# Fitting a nanobody to a helical face of ParE

How does a binder cover exposed hydrophobic side chains when charged and polar ones sit right beside them? That is the problem on this helical face of ParE, a plasmid stabilization system protein from Bacteroidales. Burying nonpolar surface is generally favorable, but taking water away from a charged group has a cost.

Target sequence: MVIKWLAPSRQSLKDIVAYYKKEYAENAALKLITEIRTSVERLKEFPELAAVEPLLMSRDKTYRSLVVTKTYKVIYYIENDIINISDIWDCRQSPETNKKKIKE

Starting nanobody: QVQLQESGGGLVQAGGSLRLSCTTSGLTSSIYSLSWFRQAPGEEREFVGAISRSSGSTDYADSVKGRFTISRDNAKNTFYLQMNSLKTEDTAVYYCAALVRDPRTGSPGPVYWGQGTQVTVSS

Co-folded model of the target and the binder:
């Protein structure tokens, strides 16, 4: 299967770097992103590794959430043998804030 | 497109020191950070430490803090892991990993991995 990083997920990665850089913690951001990308590569072998995301069960697509750290998870769906990385959620934010980032 | 090659692994007695090297090639100007990871047999890959390319700042896992130091030599495109006061639990395959900027989108990623170098600490 092929992994496709959708625009919101790419923006989330940039935002993580920008936020942690402002907090003088750039190494923490780079470690986190390294872990996120490494975990996502596992989906090529195990595409249904992560559970269906309960907060998005009403959407058209079947979203799954891959837990990467205590505070971050990757939101994705599988379509036409493509693993679509839709967003990166910071689980410290409200469920409502995170849900709004996924419109379909 | 970044290629990584680790070297400097080997057998060392507990309390000893060892220096690992990670030589980088290809589009090395695109590297955001270089990280060291390690993996013992039957265990998950564990973060050891990292250095930011832009700031040169370093960070370490608690288990190695104060004993391990990451440095770089920009002229040689090489990063080092200096390991002091080694313990038997430091025995693992050590990997370097580079987080690279995607030139098409500017997004952080992908991650490139070296092949690993074995470190064995005997009692």
């Amino acid at each position: 299967m092929v992994i496709k990083w959708l625009a919101p997920s790419r923006q989330s990665l940039k935002d993580i770097v920008a936020y942690y850089k402002k907090e003088y913690a750039e190494n923490a951001a780079l470690k986190l992103i390294t872990e996120i990308r490494t975990s996502v590569e596992r989906l090529k072998e195990f595409p249904e590794l992560a559970a269906v995301e309960p907060l998005l069960m009403s959407r058209d697509k079947t979203y799954r959430s891959l837990v990467v750290t205590k505070t971050y998870k990757v939101i994705y769906y599988i379509e036409n043998d493509i693993i679509n990385i839709s967003d990166i959620w910071d689980c410290r934010q409200s469920p409502e804030t995170n849900k709004k980032k996924i419109k379909e | 497109q970044v290629q990584l090659q680790e070297s400097g692994g080997g057998l060392v007695q507990a309390g000893g020191s060892l220096r690992l090297s990670c030589t980088t090639s290809g589009l090395t100007s695109s590297i955001y950070s270089l990280s060291w990871f390690r993996q013992a047999p039957g265990e998950e890959r564990e973060f050891v430490g990292a250095i930011s390319r832009s700031s040169g700042s370093t960070d370490y896992a608690d288990s190695v803090k104060g004993r391990f130091t990451i440095s770089r030599d920009n002229a040689k495109n090489t990063f080092y892991l200096q390991m002091n006061s080694l313990k038997t639990e430091d025995t693992a395959v050590y990997y370097c990993a580079a987080l690279v900027r995607d030139p098409r989108t500017g997004s952080p990623g992908p991650v490139y991995w070296g092949q690993g170098t074995q470190v064995t600490v005997s009692s």

Numbering is sequential along each chain, without an antibody scheme. All structures and effects come from computational prediction, and none is confirmed by experiment.

Initially, the nanobody's CDR1 loop lies against ParE's Leu30, CDR2 hydrogen-bonds to Glu26 and Asn27, and CDR3 reaches from Arg10 across to Arg37. Framework residues cover the target's Lys31, Thr34 and Thr38. Each design makes one nanobody change to the reference, meaning the best design so far.

## Serine 33 to leucine

Leucine at this CDR1 position is expected to hurt binding. Ser33 rests against the target's Leu30, so more hydrophobic surface seems reasonable, but the variant has no reliable pose to show what goes amiss.

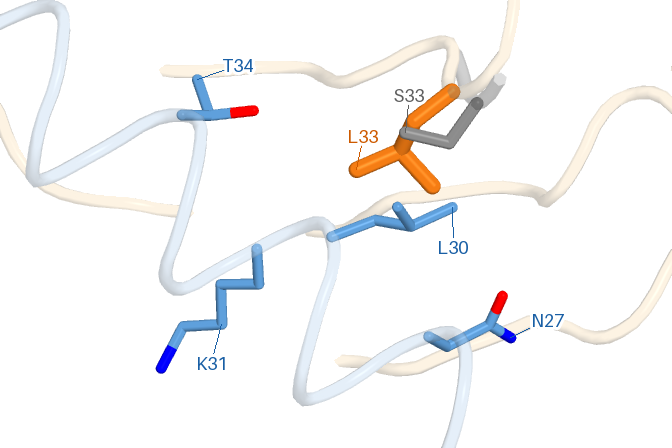
Serine 33 (gray) to leucine (orange), with target residues Asn27, Leu30, Lys31 and Thr34 in blue. The close-ups each come from a single predicted structure, whose polar contacts are dashed; some don't hold up in repeat predictions, and the text doesn't count them.

## Leucine 99 to phenylalanine

This CDR3 change is expected to hurt badly. Leu99 sits against ParE's Leu30 and Ile33, a natural hydrophobic match. The variant cannot be placed confidently, perhaps because a rigid ring fits that space poorly.

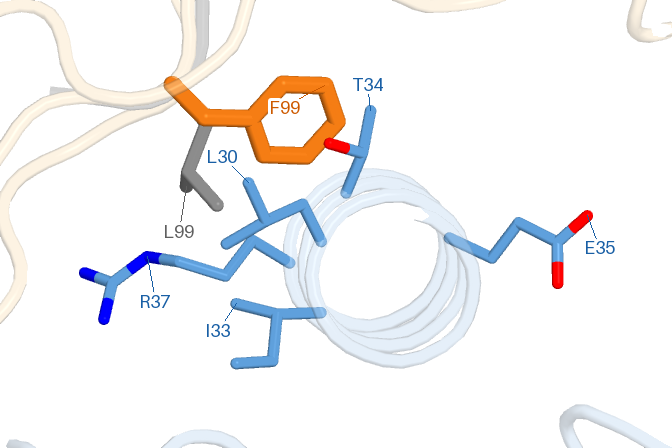
Leucine 99 to phenylalanine, overlaid on the earlier pose near target Leu30, Ile33 and Thr34.

## Serine 54 to lysine

A lysine here in CDR2 is expected to hurt. Ser54 hydrogen-bonds to the target's Glu26. Lysine offers a complementary charge, but the pose becomes uncertain and no salt bridge can be assumed.

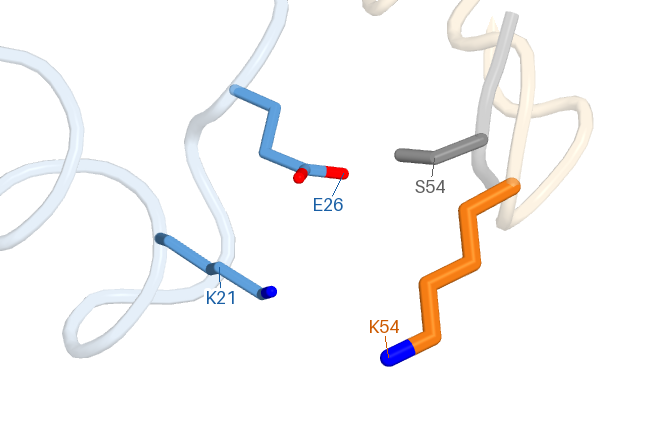
Serine 54 to lysine, with target Lys21 and Glu26.

## Serine 107 to tyrosine

Tyrosine in this part of CDR3 is also expected to hurt. Ser107 lies against ParE's Arg10. Aromatic rings can stack on arginine, but no dependable arrangement emerges for this one.

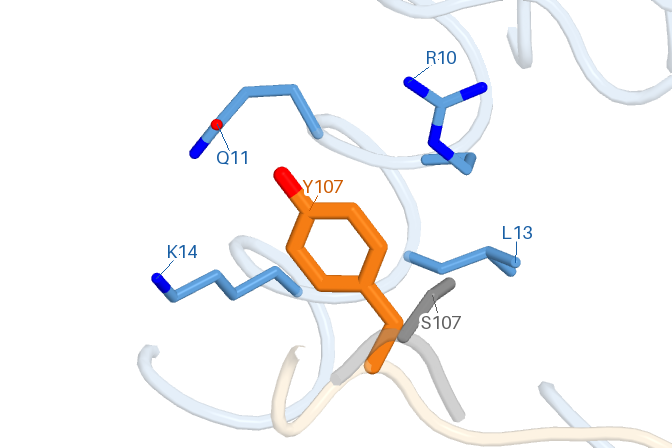
Serine 107 to tyrosine, with target Arg10, Gln11, Leu13 and Lys14.

## Glycine 109 to aspartate

Aspartate is expected to hurt considerably. Gly109 in CDR3 only grazes the target's Arg37, and offering that arginine an acidic partner leaves the complex without a trustworthy pose.

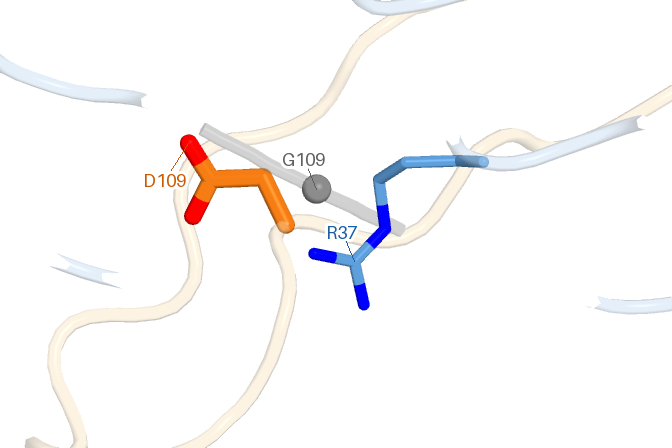
Glycine 109 to aspartate, overlaid on the earlier pose beside target Arg37.

## Glycine 109 to glutamine

Glutamine is likewise expected to hurt a great deal, and its pose is again unresolved. Since both charged and neutral replacements fare poorly, the loop may need glycine's small size or backbone freedom beside ParE's Arg37.

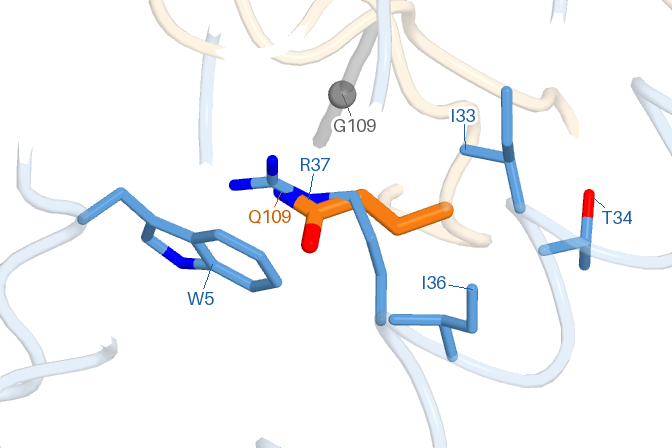
Glycine 109 to glutamine, overlaid on the earlier pose near target Ile33, Thr34 and Arg37.

## Threonine 58 to serine

Serine is expected to make little difference. Both side chains at this CDR2 position only brush the target's Asn27, so the lost methyl group probably contributes little.

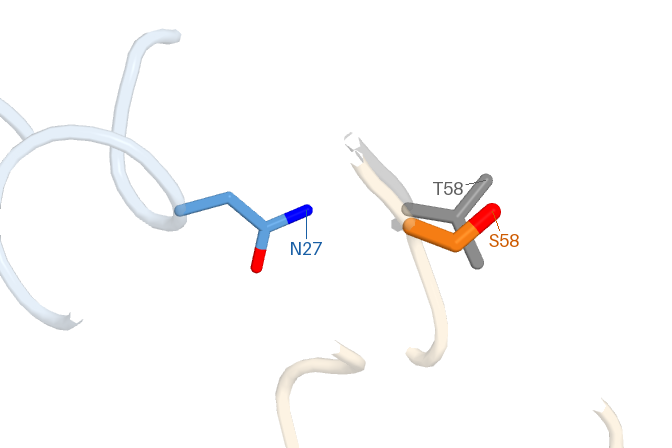
Threonine 58 to serine, with target Asn27.

## Glycine 106 to asparagine

Predicted binding stays about the same with asparagine. This CDR3 position has only marginal contact with ParE's Lys14, before and after. The starting nanobody is still the reference.

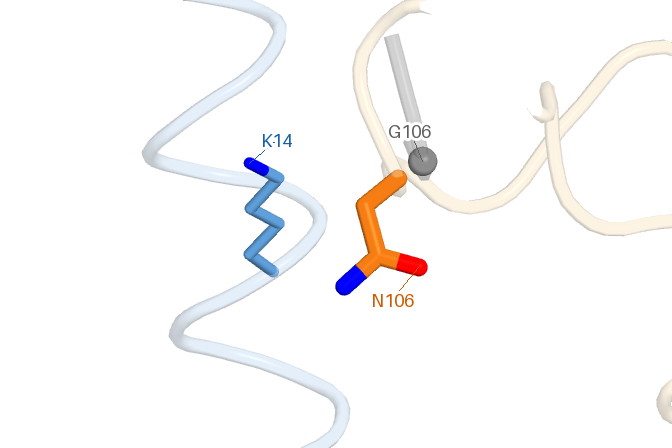
Glycine 106 to asparagine, with target Lys14.

## Tyrosine 32 to leucine

This CDR1 change is expected to help greatly, and it is carried forward. Leucine lies against the target's Leu30 just as tyrosine does, while the binder's Asp59 loses contact with ParE's Asn27. Two leucines pair well chemically, but these contacts do not explain so large a gain.

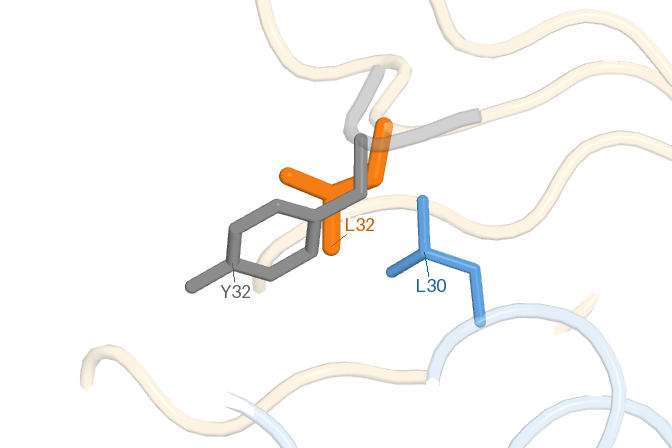
Tyrosine 32 to leucine, with target Leu30.

## Valine 111 to histidine

Histidine at this CDR3 position is expected to hurt. It keeps valine's contacts with ParE's Thr34 and Arg37 and adds a hydrogen bond to Thr34. Elsewhere, the binder's Asp59 forms a salt bridge with target Lys31, and its Ser107 meets Lys14.

However, the binder's Phe47 comes away from Lys31, and its Leu99 from Leu30. The lost packing may outweigh the new polar bonds.

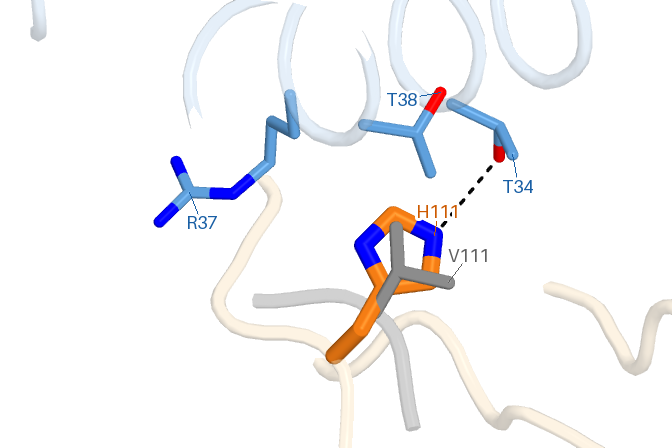
Valine 111 to histidine, with target Thr34, Arg37 and Thr38.

## Serine 52 to isoleucine

Isoleucine in CDR2 is expected to help substantially and joins Leu32 in the reference. By now Ser52 only skims the target's Glu26, Asn27 and Leu30, whereas isoleucine nestles against all three. The binder's Asp59 regains Asn27, though its Ser54 loses the hydrogen bond to Glu26. Filling this space appears to be worth more than that bond.

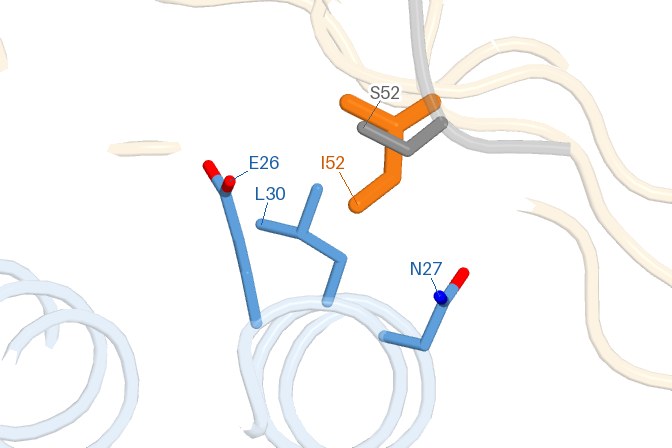
Serine 52 to isoleucine, with target Glu26, Asn27 and Leu30.

## Serine 107 to methionine

Methionine is expected to be roughly neutral. It keeps serine's contact with ParE's Arg10 and reaches Trp5 and Leu13, but the binder's Pro108 loses Lys14. Those effects may cancel, so serine stays.

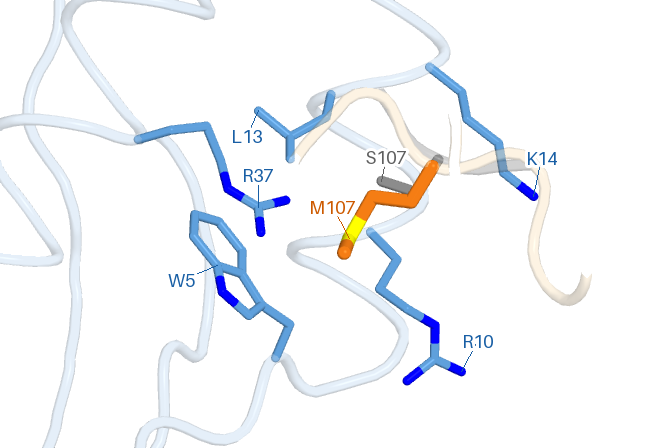
Serine 107 to methionine, with target Trp5, Arg10, Leu13 and Lys14.

## Serine 33 to glycine

Removing this side chain is expected neither to help nor to hurt. Contact with the target's Leu30 fades, while the binder's Ser57 gains a backbone hydrogen bond with Asn27. Serine seems to contribute little here.

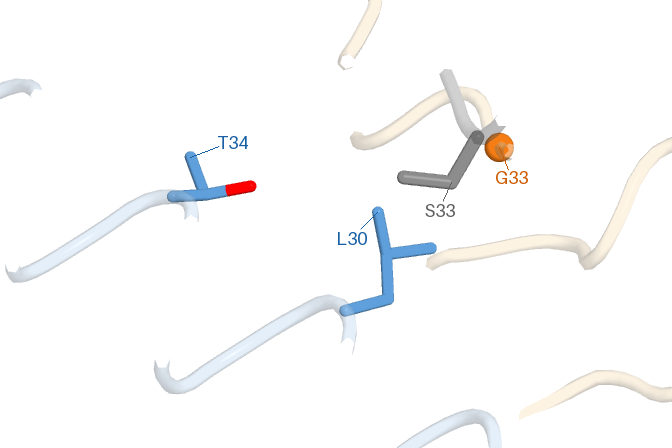
Serine 33 to glycine, with target Leu30 and Thr34.

## Serine 33 to tyrosine

Tyrosine is expected to help, and the reference now carries Leu32, Tyr33 and Ile52. Where serine meets only ParE's Leu30, tyrosine also reaches Lys31, plausibly laying its ring along the lysine's hydrocarbon stem. Leucine's earlier setback suggests that bulk alone is insufficient, although that design had different residues at 32 and 52.

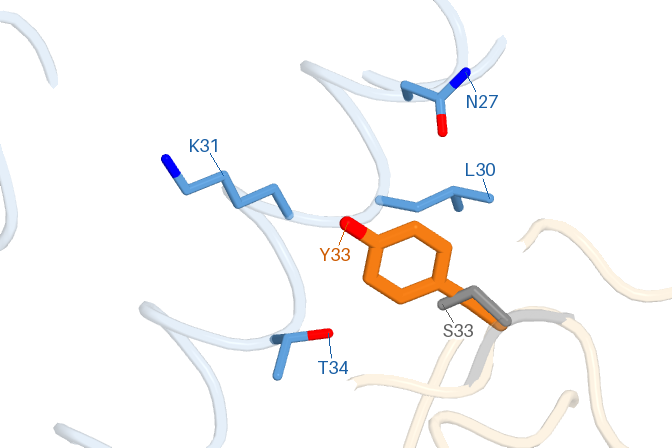
Serine 33 to tyrosine, with target Asn27, Leu30, Lys31 and Thr34.

## Tyrosine 33 to threonine

Threonine is expected to hurt sharply. It still touches the target's Leu30 but no longer reaches Lys31, supporting the idea that tyrosine's value lies in spanning both.

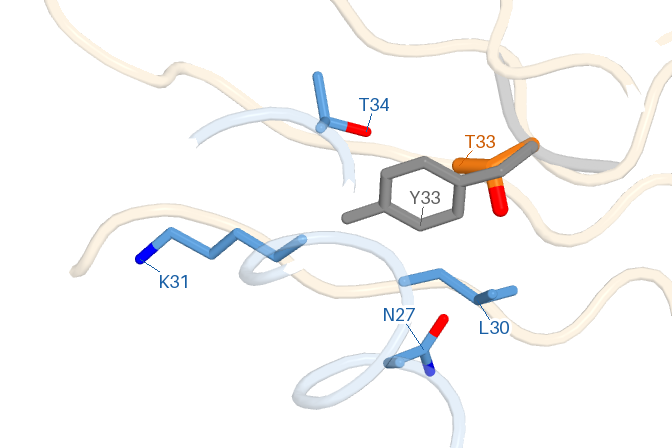
Tyrosine 33 to threonine, with target Asn27, Leu30, Lys31 and Thr34.

## Leucine 99 to proline

Proline is expected to hurt severely. Leucine's packing against ParE's Leu30 and Ile33 gives way to an uncertain pose. Proline is shorter and constrains the backbone, and together with phenylalanine it suggests that this spot favors leucine's particular shape.

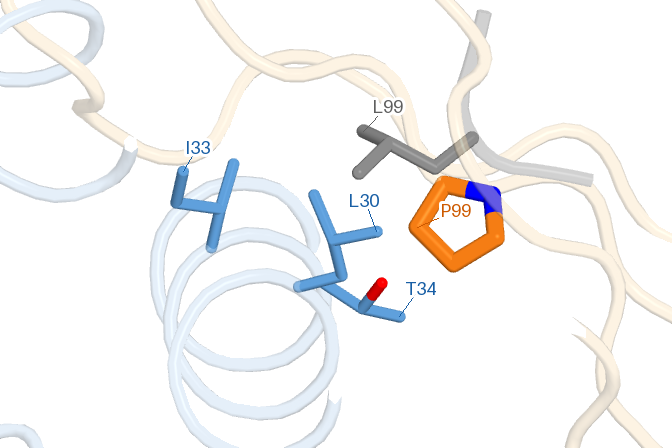
Leucine 99 to proline, overlaid on the earlier pose near target Leu30, Ile33 and Thr34.

## Isoleucine 52 to valine

Valine is expected to do about as well as isoleucine, which stays. It retains the target's Asn27 and Leu30 but loses Glu26, and the binder's Asp59 slips off Asn27. Branched hydrophobic contact with Asn27 and Leu30 may be the part that matters.

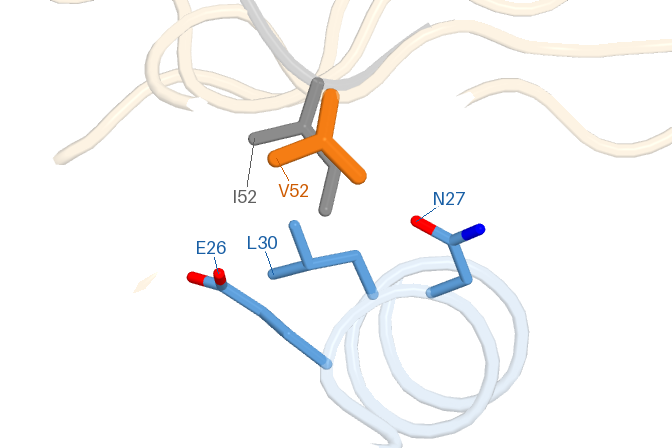
Isoleucine 52 to valine, with target Glu26, Asn27 and Leu30.

## Leucine 32 to tyrosine

Restoring tyrosine is expected to have little effect, so leucine remains. Leu32 now scarcely meets ParE's Leu30, while tyrosine contacts both Leu30 and Glu26 and hydrogen-bonds to the latter. The binder's Thr105 and Ser107 lose target Arg10, and Ser107 picks up Lys14. Leucine's earlier advantage apparently depends on the surrounding residues.

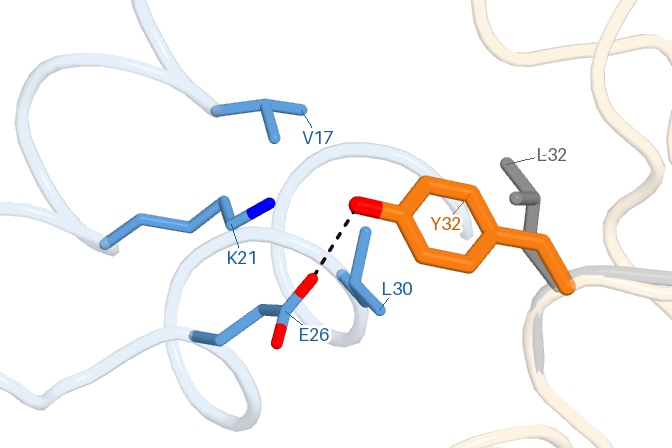
Leucine 32 to tyrosine, with target Val17, Lys21, Glu26 and Leu30.

## The resulting nanobody

The best design combines tyrosine 32 to leucine, serine 33 to tyrosine and serine 52 to isoleucine. It is predicted to bind far better than the start, with a confidently modelled interface.

Final sequence: QVQLQESGGGLVQAGGSLRLSCTTSGLTSSILYLSWFRQAPGEEREFVGAIIRSSGSTDYADSVKGRFTISRDNAKNTFYLQMNSLKTEDTAVYYCAALVRDPRTGSPGPVYWGQGTQVTVSS

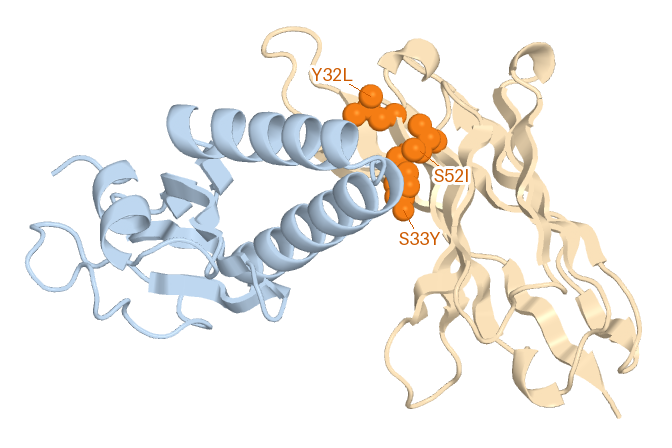
The final complex, with ParE pale blue, the nanobody pale orange and changed side chains as orange spheres.

## What this target wants from a binder

The predictions favor close packing around ParE's Leu30. On the nanobody, that means tyrosine at 33 to span Leu30 and Lys31, isoleucine or valine at 52 against Asn27 and Leu30, and leucine at 99 against Leu30 and Ile33. With those present, position 32 accepts leucine or tyrosine.

CDR3 supplies much of the remaining interface. Its Thr105 and Pro108 make backbone hydrogen bonds with target Lys14 and Arg37 respectively, and Pro108 also covers Leu13, Lys14 and Ile33. Outside CDR3, the binder's Phe47 meets Lys31, while its Ser57 and Asp59 meet Asn27. These five positions are never varied, so their preferences are unknown. The predictions favor keeping glycine at 109 and valine at 111, and they tolerate serine at 58, asparagine at 106 and methionine at 107.

They disfavor phenylalanine or proline at 99, tyrosine at 107, and leucine or threonine at 33. They also caution against adding a charge merely because its opposite is nearby, as with lysine at 54 or aspartate at 109, and against gaining polar bonds at the expense of hydrophobic packing.